# Minibinder substitutions against a replicative DNA helicase

The target is the replicative DNA helicase of Gammaproteobacteria.

Target sequence: MSEIKDRQMEGLKLPPHSLEAEQSVLGGLMIDNERWDNVSERVTADDFYSRPHRTIFAQMQRLLELGKPIDLITLSEALEQNAELESVGGFAYLAELSKKYAKCSQY

Starting binder: PLKVTEEELKEMEKEGEELIKEFADKYLDPEDEDDKKIVEAVKRQMKIILGAYYLLSNNLDPEVAYDIFMRKSKEFLASALQ

Folding the sequences together gives this model.
Amino acid sequence: MSEIKDRQMEGLKLPPHSLEAEQSVLGGLMIDNERWDNVSERVTADDFYSRPHRTIFAQMQRLLELGKPIDLITLSEALEQNAELESVGGFAYLAELSKKYAKCSQY
Amino acid sequence: PLKVTEEELKEMEKEGEELIKEFADKYLDPEDEDDKKIVEAVKRQMKIILGAYYLLSNNLDPEVAYDIFMRKSKEFLASALQ
Repeated sequence: MSEIKDRQMEGLKLPPHSLEAEQSVLGGLMIDNERWDNVSERVTADDFYSRPHRTIFAQMQRLLELGKPIDLITLSEALEQNAELESVGGFAYLAELSKKYAKCSQY
Repeated sequence: PLKVTEEELKEMEKEGEELIKEFADKYLDPEDEDDKKIVEAVKRQMKIILGAYYLLSNNLDPEVAYDIFMRKSKEFLASALQ
């Protein structure tokens, strides 16, 4: 009976979340900074389930507060300076995020 | 090439909140502490889903973006029951 196994694993069960949606927000903001105001009015770093994603979003917020654009280069440099780049998956993960959004936005 | 307007974004946000309320009323106990945690997690993730499909609307008709948002939100809520 699988119900008992499912409930026993519930001690390890994660809160409801969509990593796909989280990645789409982060990738989209890296490409389209103009949408930041409307997104940030509703979304905060604490809304993200993934700790790497919270770190990335918080850094995006810092960049824009400093009057800097968000892109793959500026974001990776900011995370590196804060000793956070490796913990979020490195430059490669940030590039993957931007690439994923670009695929979705082409059509 | 119309993009989702701020007014349309507010409408999508309101619809998402209504979906959460219907979900909570139908499946959750408002006095159960675990269910309260589920509602809060769902609220946070629905804001993410709203943002995702708002950003995706750069290349979509607003009605299409709205339909996708509603479908994905319902899929997410269904998955939260499992």

All structures and outcomes here come from comparing computed models, not from measurements.

## E13Q+V42I

Q: What happens when the binder's Glu13 (helix 1) loses its charge and its Val42 (helix 2) grows slightly?

A: The mutant is predicted to be neutral, so the starting design remains the incumbent, the best so far. Gln13 replaces a salt bridge to target Arg42 with a hydrogen bond, and Ile42 rests on target Pro16 as valine does.

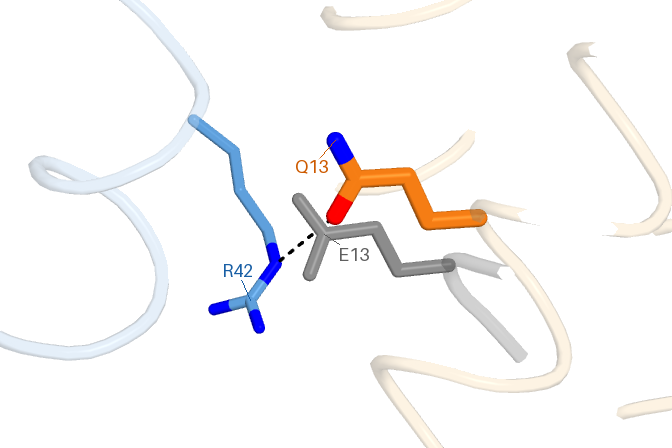
E13Q beside target Arg42, with the old side chain gray, the new one orange and target residues blue. Each close-up shows one of several predicted models, with close polar atoms joined by dashes; the text counts only contacts that most of the models share.

## V42A

Q: How does alanine fare at binder position 42?

A: It is predicted to be tolerated, and the incumbent stays. Alanine only grazes target Pro16, which suggests that valine's closer contact contributes little.

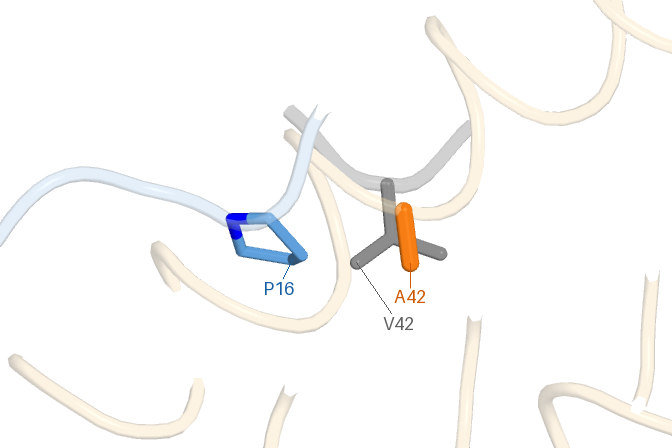
V42A beside target Pro16.

## K3F+N58D

Q: What follows from making the binder's loop residue Lys3 aromatic and its Asn58 (helix 2) acidic?

A: Predicted affinity is about the same. Phe3 removes a positive charge near target Arg35. Asp58 trades hydrogen bonds to target Asp32 and Arg35 for a salt bridge with the arginine, but its charge lies near the aspartate's, so the effects may cancel.

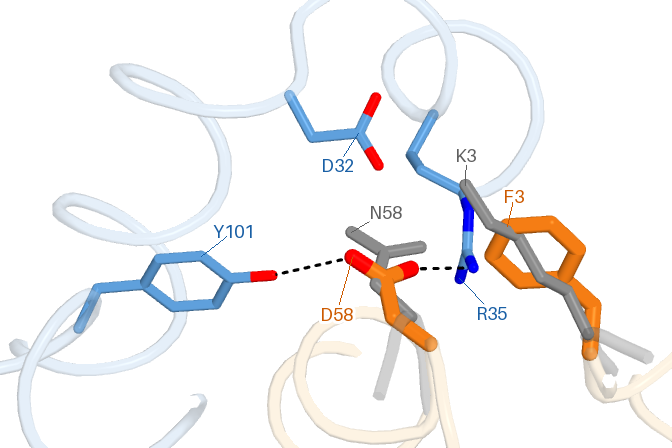
K3F+N58D with target Asp32, Arg35 and Tyr101.

## R44K+N59K

Q: What do lysines do at positions 44 and 59 of binder helix 2?

A: They are predicted to be neutral. Lys44 keeps arginine's contact with target Asp47 and adds a salt bridge to target Asp46, while position 59 shifts from target Ser105 to Tyr101. The incumbent is unchanged.

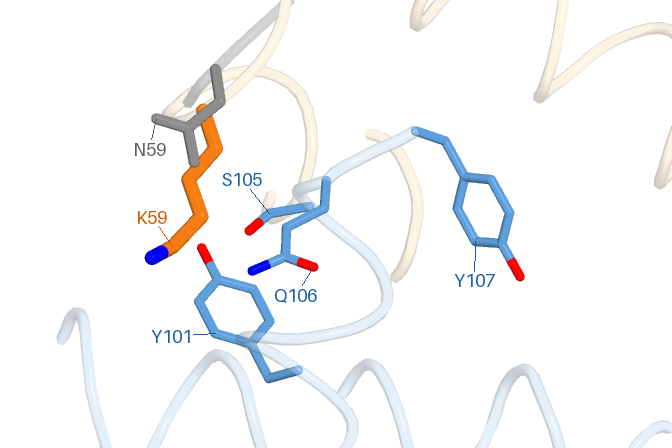
N59K with target Tyr101, Ser105, Gln106 and Tyr107.

## K10Q+Q45H

Q: How does the binder respond to glutamine at position 10 (helix 1) and histidine at 45 (helix 2)?

A: Predicted affinity is lower. Position 10 only brushes target Arg42 either way. His45 still lies against target His17 but lacks glutamine's hydrogen bonds to target Glu22 and the backbone of Ser18 and Asp47. That is the likelier cause, although neither substitution is tested alone.

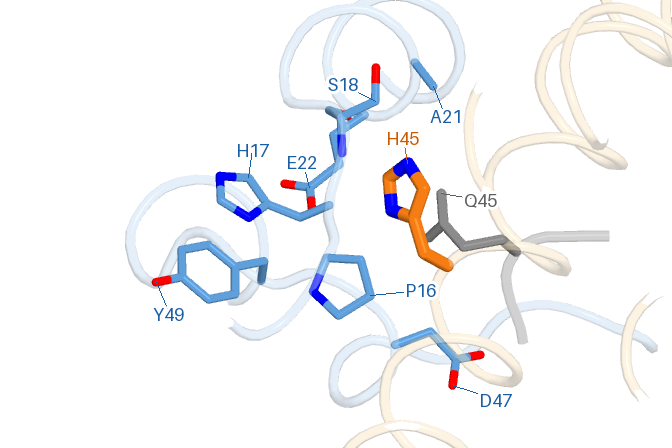
Q45H with target His17, Ser18, Glu22 and Asp47.

## E13A

Q: What if binder Glu13 is trimmed to alanine?

A: The substitution is predicted to be tolerated. The salt bridge and packing with target Arg42 disappear, so they seem dispensable, perhaps because water competes well for these charges.

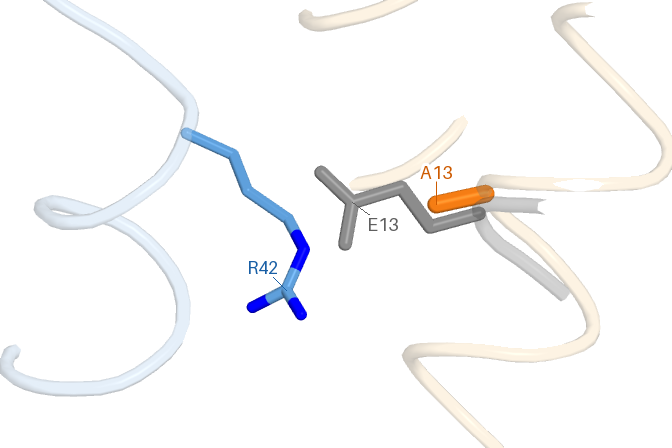
E13A beside target Arg42.

## L50D

Q: What is the effect of an acid replacing Leu50 in binder helix 2?

A: The result is a large predicted loss. Leucine hardly reaches target Arg42, whereas aspartate forms a salt bridge with it, so the local contacts do not explain the outcome. Aspartate is a poor helix former and may unsettle the binder's own packing.

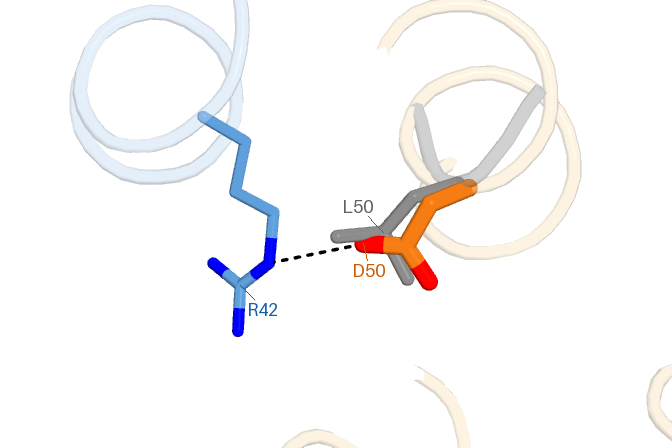
L50D beside target Arg42.

## I48T

Q: How does threonine compare with Ile48 in binder helix 2?

A: It is predicted to be deleterious. Isoleucine nestles among target Ala21, Glu22, Asp47 and Phe48, and threonine no longer reaches Ala21. A smaller, more polar side chain probably fills this site less well.

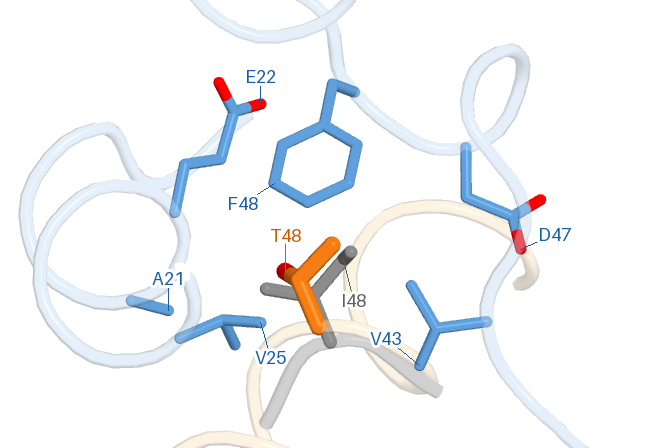
I48T with target Ala21, Glu22, Asp47 and Phe48.

## A80V

Q: What happens when Ala80 in binder helix 3 becomes valine?

A: Predicted affinity hardly moves. Both side chains sit against target Pro16, and the extra bulk appears to add nothing.

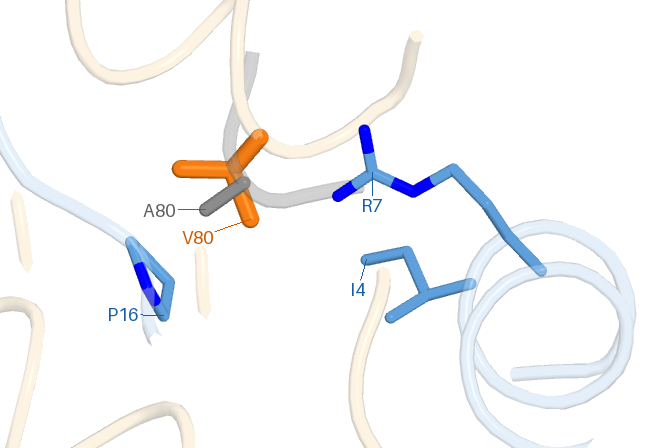
A80V with target Ile4, Arg7 and Pro16.

## I48N+F76L

Q: What comes of pairing asparagine at binder position 48 with leucine at 76 (helix 3)?

A: The pair is predicted to be damaging. Asn48 touches target Ala21 and hydrogen-bonds to the target's Asp47 backbone, but gives up packing with target Glu22, Asp47 and Phe48. Leu76 retains phenylalanine's contacts with target Pro16 and His17. Given I48T, position 48 is the likelier, though unproven, cause.

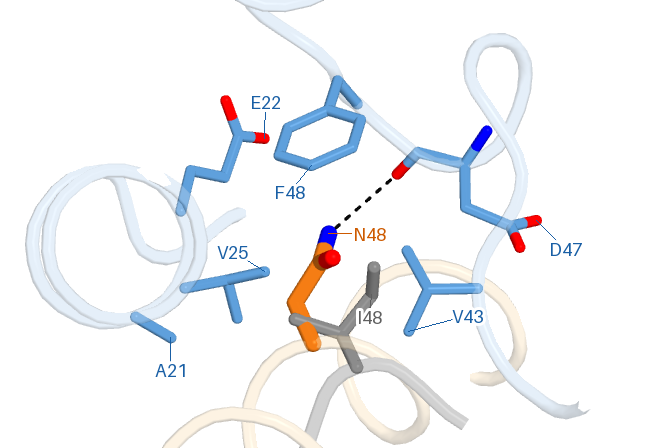
I48N with target Ala21, Glu22, Asp47 and Phe48.

## I38V

Q: Does shortening Ile38 in binder helix 2 matter?

A: The change is predicted to be neutral. Either residue only skims target Pro16, leaving little contact to lose.

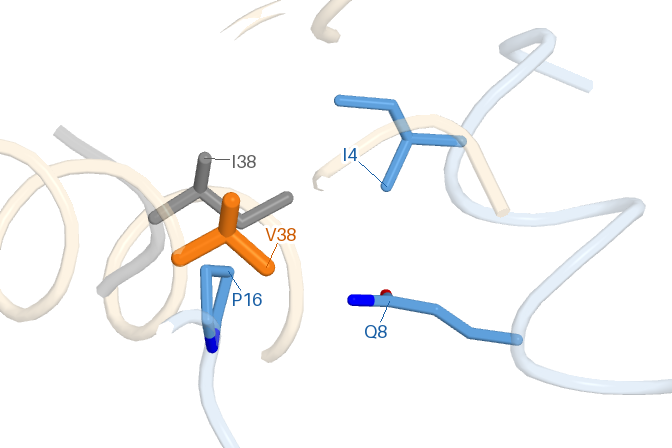
I38V with target Ile4, Gln8 and Pro16.

## I49P

Q: How does proline fare in place of Ile49 in binder helix 2?

A: Predicted affinity is far lower. Isoleucine makes scant contact with target Ala21, yet the mutant cannot be placed reliably on the target. Proline lacks a backbone amide hydrogen and probably disrupts the helix carrying binder Gln45 and Ile48.

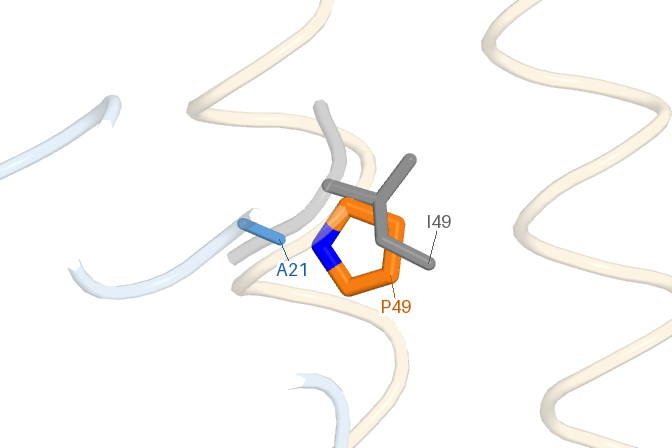
I49P beside target Ala21.

## F76M

Q: What if methionine replaces binder Phe76?

A: This is a predicted gain, and the mutant becomes the incumbent. Met76 keeps the ring's contacts with target Pro16 and His17, and its flexible chain may fit that loop better. Among other shifts, binder Ala41 now meets target Pro16, while binder Asn58 loses its hydrogen bond to target Asp32.

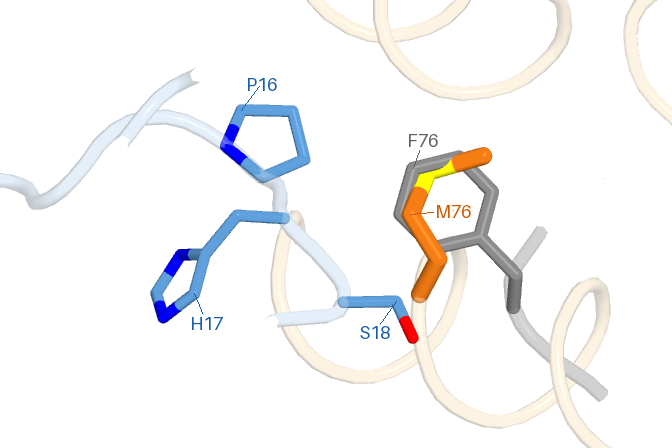
F76M with target Pro16, His17 and Ser18.

## I48F+A80Y

Q: With Met76 in place, what do aromatic rings do at binder positions 48 and 80?

A: They are predicted to be strongly deleterious. Phe48 extends isoleucine's contacts to target Val25 and Val43. Tyr80 keeps target Pro16 and adds hydrogen bonds to target Gln8 and Lys13. However, binder Ala41, Ala52 and Leu55 lose packing, so either ring may be displacing helix 2.

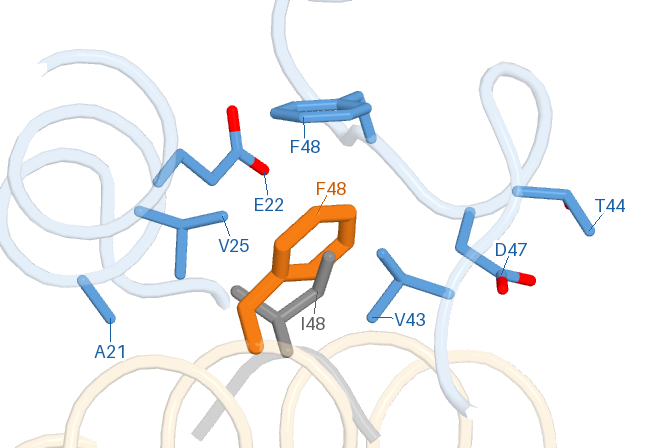
I48F with target Ala21, Glu22, Val25, Val43, Asp47 and Phe48.

## Y54I

Q: How does isoleucine compare with Tyr54 in binder helix 2?

A: It is predicted to be advantageous and joins F76M in the incumbent. Ile54 stays against target Asn38 and Val39, without tyrosine's hydrogen bond to the former or its contact with target Arg35. The contacts do not explain the gain, though a compact nonpolar group may fit more easily.

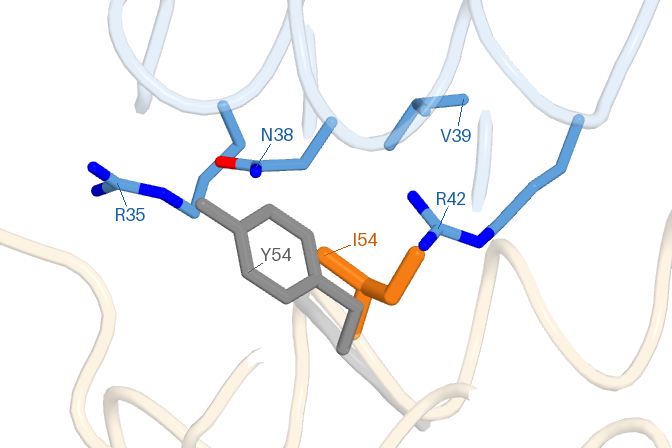
Y54I with target Arg35, Asn38, Val39 and Arg42.

## D34E

Q: What follows from lengthening Asp34 in binder helix 2?

A: The substitution is predicted to be tolerated but is not kept. Aspartate's salt bridge to target Arg7 vanishes and glutamate finds no lasting partner, so that pairing seems unimportant.

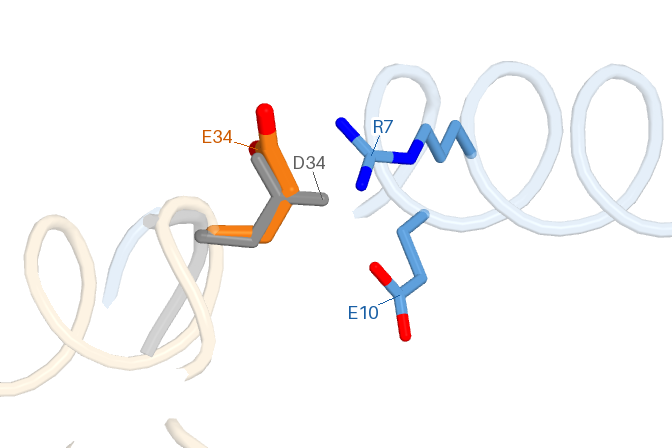
D34E with target Arg7 and Glu10.

## D35I+Q82H

Q: What happens when binder Asp35 (helix 2) becomes nonpolar and the terminal Gln82 becomes histidine?

A: There is a predicted loss. Position 35 gives up a salt bridge to target Arg7, while position 82 loses a backbone hydrogen bond to target Lys13 and merely brushes target Gly11. Either substitution could be responsible.

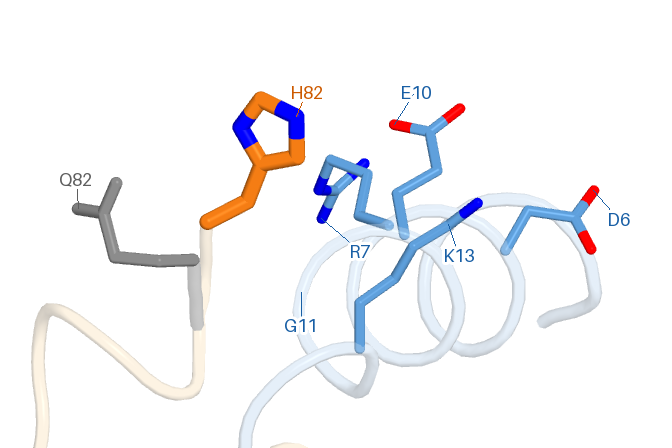
Q82H with target Arg7, Gly11 and Lys13.

## V42I

Q: How does isoleucine fare at binder position 42 in this incumbent?

A: It is predicted to be neutral, and valine stays. Both lie against target Pro16, where added bulk again seems to make little difference.

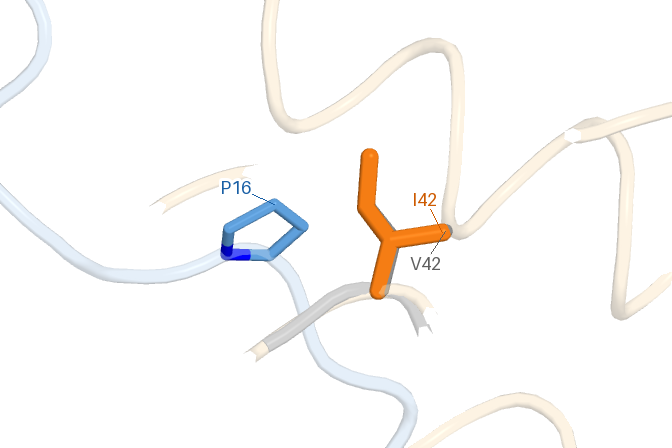
V42I beside target Pro16.

## V42A+K72L

Q: What comes of combining alanine at binder position 42 with leucine at 72 (helix 3)?

A: The pair is predicted to be beneficial, and both substitutions are kept. Ala42 largely withdraws from target Pro16. Leu72 loses lysine's salt bridge to target Glu20 but still leans on that residue and also reaches target Ala21. Since V42A alone is neutral in the starting design, this nonpolar contact is the likelier source of the gain.

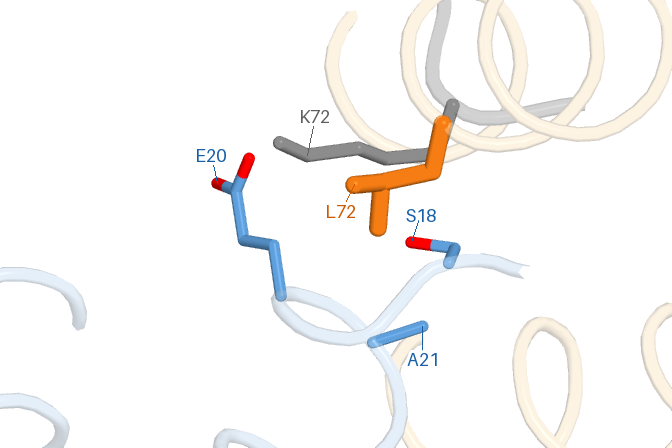
K72L with target Ser18, Glu20 and Ala21.

## V42A+Y54I+K72L+F76M

The best design overall carries these substitutions, and its predicted affinity is far higher than the starting binder's.

Final binder: PLKVTEEELKEMEKEGEELIKEFADKYLDPEDEDDKKIVEAAKRQMKIILGAYILLSNNLDPEVAYDIFMRLSKEMLASALQ

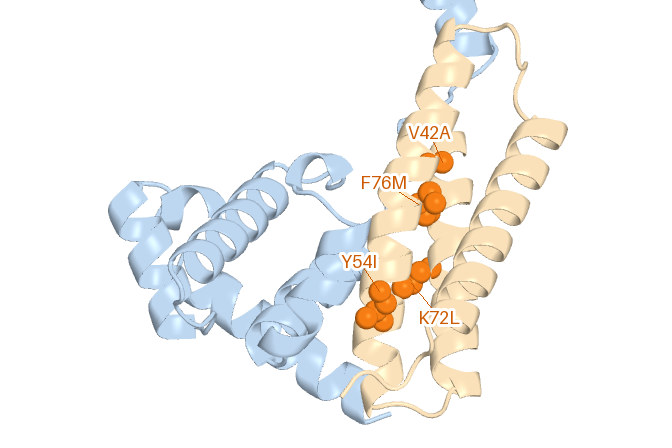
The final complex, with the target pale blue, the binder pale orange and side chains that differ from the start as orange spheres.

## What this target wants from a binder

The predictions favor an intact binder helix 2, with Gln45 hydrogen-bonding to target Ser18, Glu22 and Asp47, and a medium-sized nonpolar Ile48 between target Ala21 and Phe48. Binder Leu55 also packs broadly around target Val25 and Leu29, although no mutant tests it.

Around this core, they favor nonpolar side chains without rings: binder Ile54 near target Asn38, binder Met76 on target Pro16 and His17, and probably binder Leu72 against target Ala21. Binder positions 13, 38 and 42 accept the substitutions tried, and position 80 accepts valine.

They disfavor proline at binder position 49, aspartate at 50 and small polar residues at 48. Paired substitutions also caution against histidine at 45, rings at 48 and 80, and D35I+Q82H. An added salt bridge or hydrogen bond is, by itself, a poor guide to predicted affinity.